User: The target is the ribosomal subunit interface protein: MKVQINTDKNIEGSARLESYFAAETEKSLDRFQDKITRVEIHFGDENGEKFSLHDKKCVIEVRPVKLQPITVTEHAESLEKAFSGALAKAKKSLTTTFEKIKEH
The starting nanobody, numbered sequentially, is: EVQLVESGGGLVQAGGSLRLSCAASGSYSSVFVEGWYRQAPGKQRVVVASIFSLGKTQYSNSVKGRFTISRDNAKNTVYLQMNSLKPEDTAVYYCWLLDQDLNEYWGQGTQVTVSS

A model of the two together, with the target as the first chain:
Amino acid sequence: MKVQINTDKNIEGSARLESYFAAETEKSLDRFQDKITRVEIHFGDENGEKFSLHDKKCVIEVRPVKLQPITVTEHAESLEKAFSGALAKAKKSLTTTFEKIKEH
Amino acid sequence: EVQLVESGGGLVQAGGSLRLSCAASGSYSSVFVEGWYRQAPGKQRVVVASIFSLGKTQYSNSVKGRFTISRDNAKNTVYLQMNSLKPEDTAVYYCWLLDQDLNEYWGQGTQVTVSS
């Protein structure tokens, strides 16, 4: 699978972000590696407004082979927590999707 | 204004050790990731080590096992312990901070020179 990191801002030091999050994604989704072509991870802020302690957002889009993309969103107090929550949601959705296919 | 001030650089013989410090001051969001980059003469600036706000660390292959990144949150200071230094570690070392709003900050750099 190919993992891509997108942010709302241009970040000169982004190579470390890509390396870290790609490694974590590949580890978490390892059992689906042959069934996923692409994972896109987007980090951002909710509407740019300051309403909540959970204003950091991570959106993960997973593109399974020959299936509709799966998109999940998590909000949290930090980017790492938003990522971890979104990744857990993606893993759960993939597990459910592929278990249903196997069952028919 | 946010300032990152590196210290601890200098001249050291091969096999020696140095500890770099990066003190962060000013008004910024909570830290997302901090790290060290280096730039050897005539080369691009490359990542050396990073530490995320929850404590996860990463290292370039060229420094694994020799360098250790750590953070003292009470002092807003990140350290790079450099052991078993080699002449190829000679570079300007830059502190780097990315906050939770994805604002990026760089230090001015500190020279590390490793002689044989």
């Amino acid at each position: 699978m190919k993992v891509q990191i997108n942010t709302d801002k241009n970040i000169e030091g982004s190579a470390r972000l890509e390396s870290y999050f790609a490694a974590e994604t590949e580890k978490s989704l390892d059992r689906f590696q042959d069934k996923i072509t692409r994972v896109e991870i987007h980090f951002g802020d909710e509407n740019g407004e300051k309403f909540s302690l959970h204003d950091k957002k991570c959106v993960i889009e997973v593109r399974p082979v020959k299936l509709q993309p799966i998109t999940v969103t998590e909000h949290a107090e930090s980017l790492e927590k938003a990522f971890s929550g979104a990744l857990a949601k993606a893993k759960k959705s993939l597990t459910t999707t592929f278990e249903k296919i196997k069952e028919h | 204004e946010v300032q990152l001030v590196e210290s601890g650089g200098g001249l050291v013989q091969a096999g020696g050790s140095l500890r770099l410090s990066c003190a962060a001051s000013g008004s910024y969001s909570s830290v997302f990731v901090e790290g060290w980059y280096r730039q050897a003469p005539g080369k691009q600036r490359v990542v050396v080590a990073s530490i995320f706000s929850l404590g996860k660390t990463q290292y370039s292959n060229s420094v694994k096992g020799r360098f250790t990144i750590s953070r003292d949150n009470a002092k807003n200071t990140v350290y790079l312990q450099m052991n078993s230094l080699k002449p190829e570690d000679t570079a300007v070392y830059y502190c780097w901070l990315l906050d939770q709003d994805l604002n990026e900050y760089w230090g001015q750099g500190t020279q590390v020179t490793v002689s044989s």

Expert: All structures and binding outcomes here are computed predictions, not experimental measurements.

User: What do L54M and Q58I in CDR2 do?

Expert: The modelled interaction gets stronger, making this design the incumbent. Met54 lies against target Glu80, as leucine did. Ile58 gives up glutamine's hydrogen bond to target Arg16 but still contacts Arg16 and Tyr20. Nonpolar packing may suit this helix face, though either mutation could be responsible.

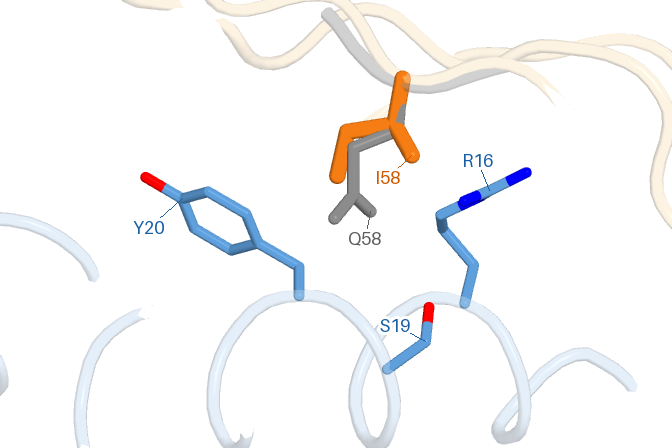
Q58I near target Arg16, Ser19 and Tyr20, with the old side chain gray, the new orange and target residues blue. In every panel, a dashed line is a polar contact in that particular model; the discussion ignores those that don't recur across predictions.

User: What about F32L in CDR1 with F52L?

Expert: A large predicted loss, with no reliable binding pose. Phe32 was touching target Leu17, Phe21, Leu79 and Glu80, and Phe52 target Tyr20 and Phe21. Smaller leucines probably underfill this mostly hydrophobic patch.

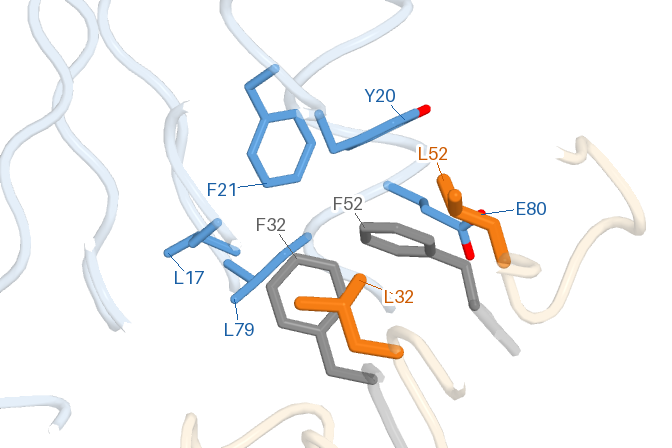
F32L and F52L near target Tyr20, Phe21 and Leu79.

User: And I58Q with Q100E in CDR3?

Expert: The pair is computed to be unfavorable. Gln58 keeps target Tyr20 but loses Arg16. Glu100 retains the hydrogen bond to target Leu79's backbone but drops the one to Glu80, whose negative charge may repel it.

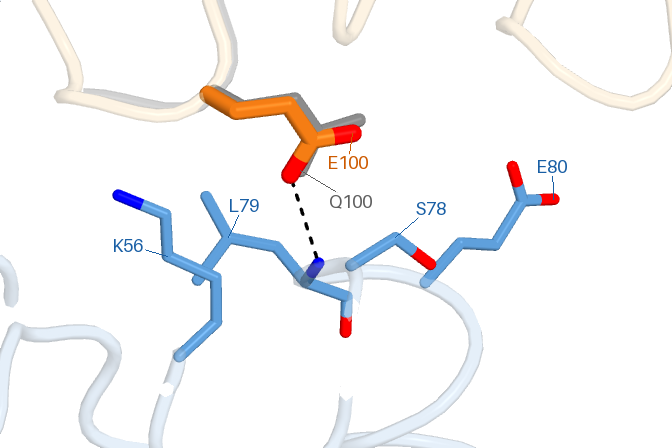
Q100E near target Leu79 and Glu80.

User: How do S50D and I58T in CDR2 fare?

Expert: The modelled interaction weakens. Asp50 replaces serine's hydrogen bond to target Arg16 with a salt bridge, while the smaller Thr58 leaves Arg16 and only grazes Tyr20. The charge pair apparently cannot offset the lost packing.

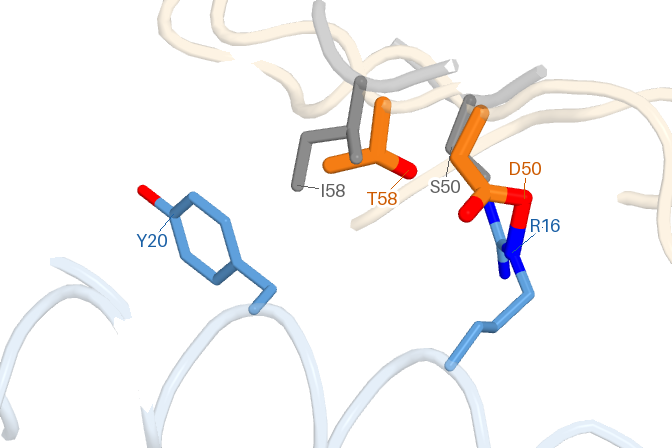
S50D and I58T near target Arg16 and Tyr20.

User: What happens with F32R and, in CDR3, N103D?

Expert: They are predicted to destabilize the complex severely, leaving its arrangement uncertain. Arginine would bring a charge into Phe32's hydrophobic surroundings, a plausible cause, but Asn103, which hydrogen-bonded to target Lys9, changes too.

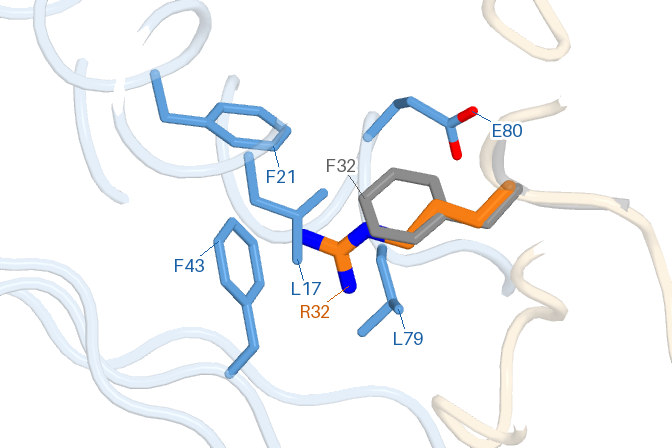
F32R overlaid on the incumbent's pose, near target Leu17, Phe21 and Leu79.

User: And L98S with D101N, both in CDR3?

Expert: The predicted loss is large, and no dependable pose emerges. Serine is too small to reproduce Leu98's packing on target Ile11 and Leu17, and neutral asparagine cannot replace Asp101's salt bridge to target Lys56. Either could matter.

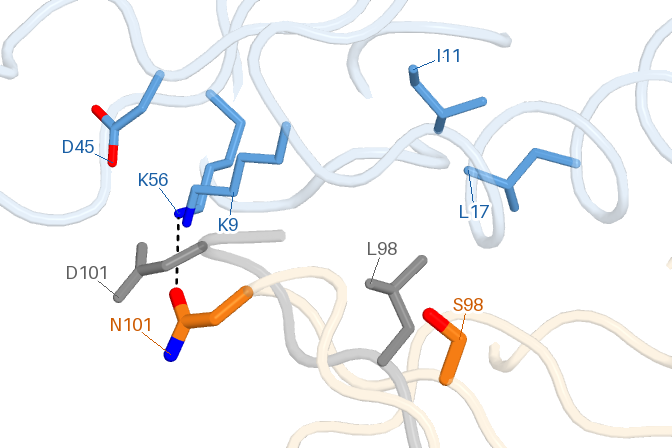
L98S and D101N near target Ile11, Leu17 and Lys56.

User: What about L98V with Q100W?

Expert: This is computed to be highly unfavorable, and the nanobody cannot be placed reliably. Valine may fall short of target Ile11 and Leu17, while tryptophan may crowd the spot where Gln100 hydrogen-bonded to target Leu79 and Glu80.

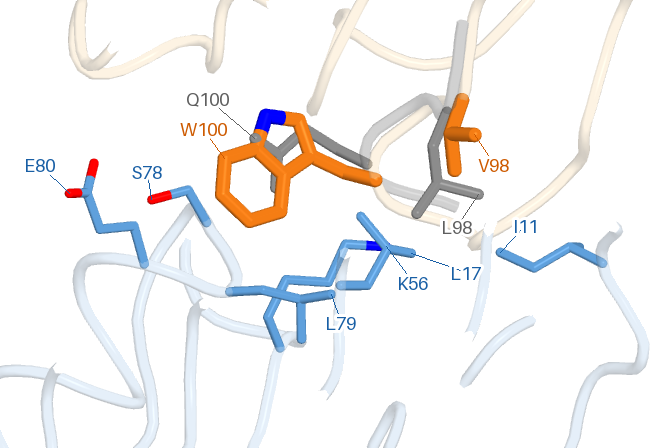
L98V and Q100W near target Ile11, Leu17, Leu79 and Glu80.

User: How about F52W and I58E?

Expert: The modelled interaction gets weaker. Trp52 keeps target Tyr20 and Phe21 and adds Arg16 and Leu17, while Glu58 forms a salt bridge with Arg16. Binder Phe32 loses target Leu17, perhaps displaced by the bigger ring, but the contacts don't fully explain the result.

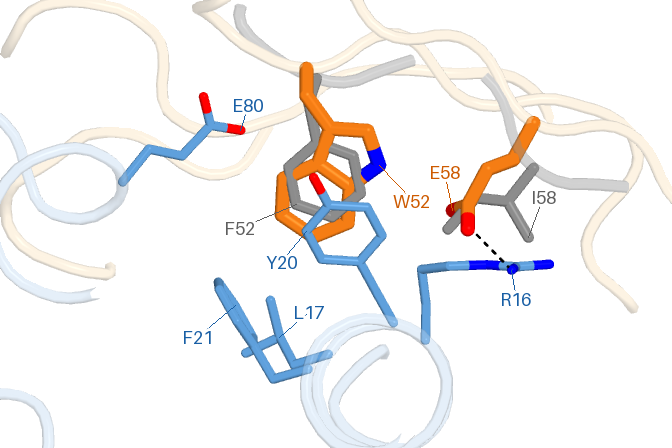
F52W and I58E near target Arg16, Leu17 and Tyr20.

User: And F32I with N103Y?

Expert: A large predicted loss. Ile32 keeps target Leu79 and Glu80 but misses Leu17 and Phe21, and binder Phe52 also loses Phe21. Tyr103 rests against target Lys9 without asparagine's hydrogen bond. The hydrophobic cluster seems to loosen.

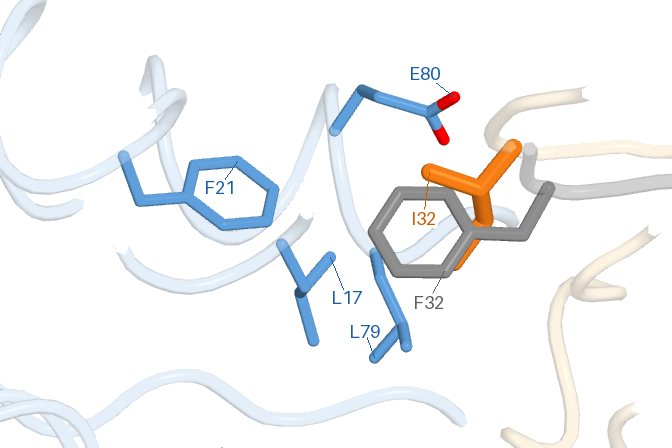
F32I near target Leu17, Phe21, Leu79 and Glu80.

User: What do S53G in CDR2 and Q100N do?

Expert: They are predicted to stabilize the complex, and both enter the incumbent. Each gives up a hydrogen bond to target Glu80, but the shorter Asn100 still bonds to Leu79's backbone and now touches target Lys56. Binder Met54 gains a backbone hydrogen bond to Glu80, and Phe32 reaches target Phe43. Smaller residues may let the loops settle closer.

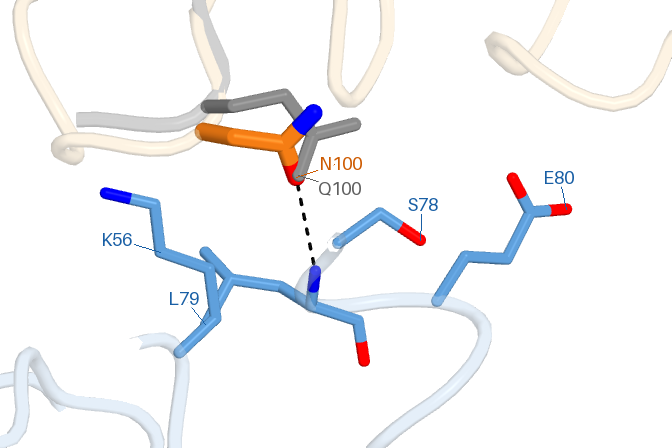
Q100N near target Lys56, Ser78, Leu79 and Glu80.

User: What about F52L with L98Y?

Expert: The modelled interaction gets much weaker. Leu52 loses target Phe21, and Tyr98 trades target Ile11 for Gly13. In the framework, binder Tyr37 loses its hydrogen bond to Gly13 and Val47 its contact with target Arg16, suggesting a shifted fit.

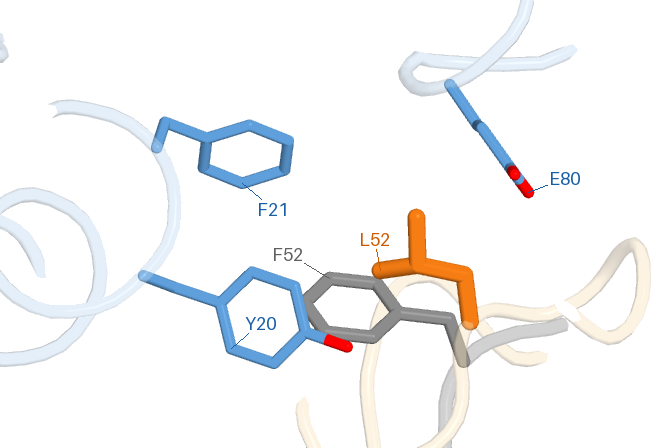
F52L near target Tyr20, Phe21 and Glu80.

User: And L98P with D101P?

Expert: These are computed to be very unfavorable, with no trustworthy pose. Prolines may distort CDR3, and they remove both the leucine next to target Ile11 and the aspartate paired with target Lys56.

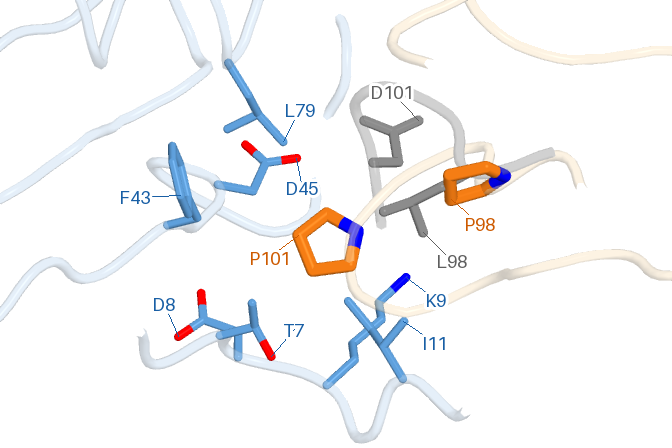
L98P and D101P overlaid on the incumbent's pose, near target Lys9, Ile11 and Asp45.

User: How do V33F in CDR1 and S50N fare?

Expert: A predicted gain, so this becomes the incumbent. Val33 only brushed target Leu17, whereas Phe33 lies against both Leu17 and Arg16, probably filling spare room. Asn50 preserves the hydrogen bond to Arg16, and framework Ser60 adds another. The mutations' separate contributions are unknown.

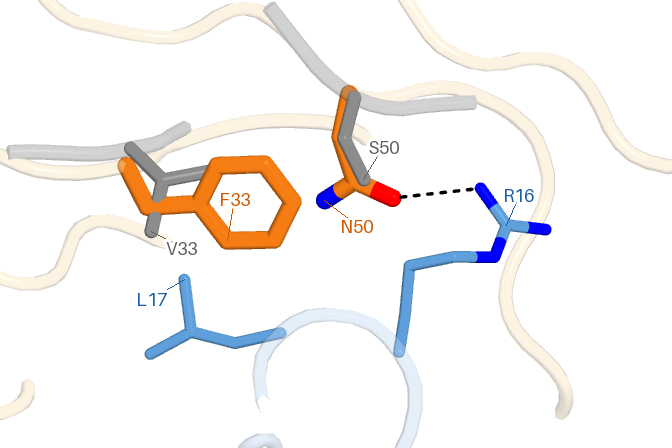
V33F and S50N near target Arg16 and Leu17.

User: What happens with N50H and F52I?

Expert: They are predicted to destabilize the complex greatly. His50 touches target Arg16 without hydrogen-bonding, and binder Ser60's bond to it disappears too. Ile52 loses target Leu17 and Phe21, again suggesting that an aliphatic side chain cannot stand in for the ring.

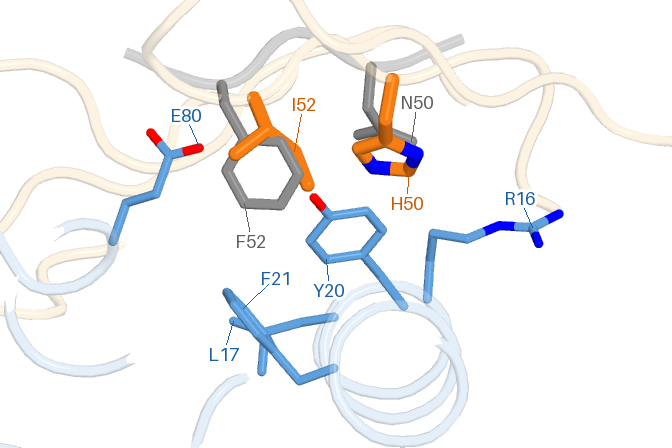
N50H and F52I near target Arg16, Leu17 and Phe21.

User: And I58Q with N100E?

Expert: The modelled interaction is far weaker. Gln58 again loses target Arg16, as does binder Asn50's hydrogen bond. Glu100 keeps the bond to target Leu79's backbone but puts negative charge near Glu80. This pairing has appeared before, so the two effects remain entangled.

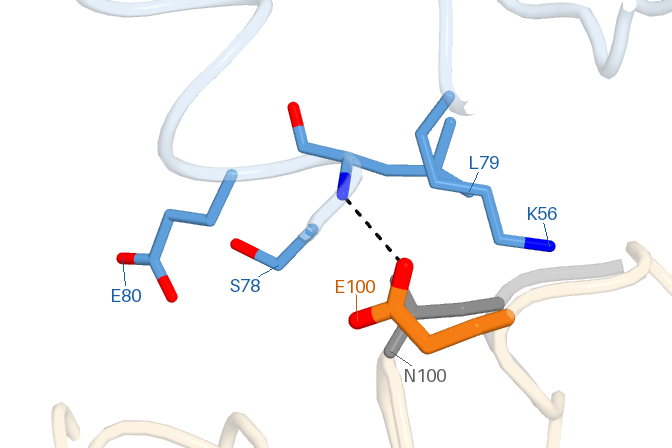
N100E near target Lys56, Leu79 and Glu80.

User: What about N100Q with E104W in CDR3?

Expert: A large predicted loss. Gln100 regains its hydrogen bond to target Glu80, but Trp104 loses glutamate's bonds to the backbone of target Glu12 and Gly13. Earlier incumbents tolerated Gln100, so Trp104 is the likelier cause, even though it removes a like-charge pairing with Glu12.

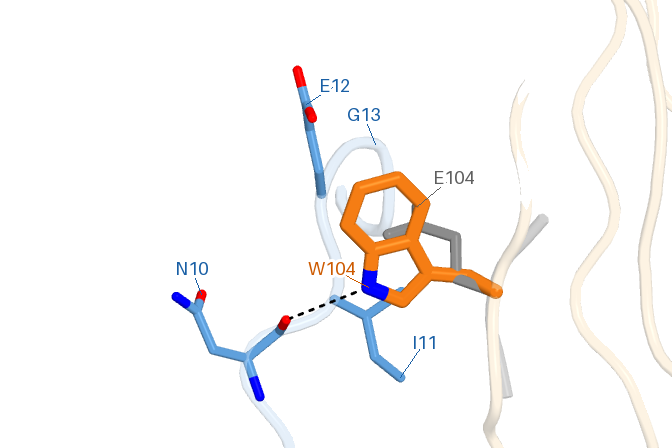
E104W near target Ile11, Glu12 and Gly13.

User: Which design is best overall?

Expert: The incumbent, carrying V33F, S50N, S53G, L54M, Q58I and Q100N. Its predicted interaction is much stronger than the starting design's: EVQLVESGGGLVQAGGSLRLSCAASGSYSSVFFEGWYRQAPGKQRVVVANIFGMGKTIYSNSVKGRFTISRDNAKNTVYLQMNSLKPEDTAVYYCWLLDNDLNEYWGQGTQVTVSS

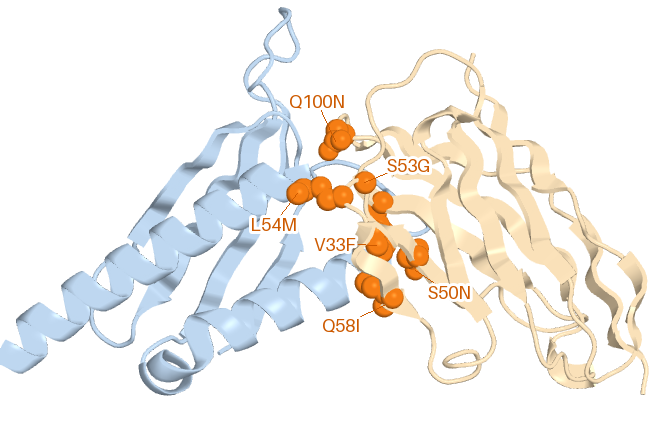
The final complex, with the target pale blue, the binder pale orange and mutated side chains as orange spheres.

User: What does this target want from a binder?

Expert: Every design changes two positions, so individual preferences are inferred. The predictions favor phenylalanines at binder positions 32, 33 and 52, covering the hydrophobic patch around target Leu17, Tyr20, Phe21 and Leu79. Target Arg16 suits a neutral hydrogen-bond partner at 50 and isoleucine at 58, while Gly53 and Met54 suit the surface by target Glu80.

In CDR3, they favor Leu98 against target Ile11, a short amide at 100 for target Leu79's backbone, Asp101 opposite target Lys56, Asn103 for target Lys9, and Glu104 for the backbone of target Glu12 and Gly13.

They argue against replacing the rings at 32 and 52, resizing Leu98, putting glutamate or tryptophan at 100, adding prolines to CDR3, and introducing acids at 50 or 58 just to pair with Arg16.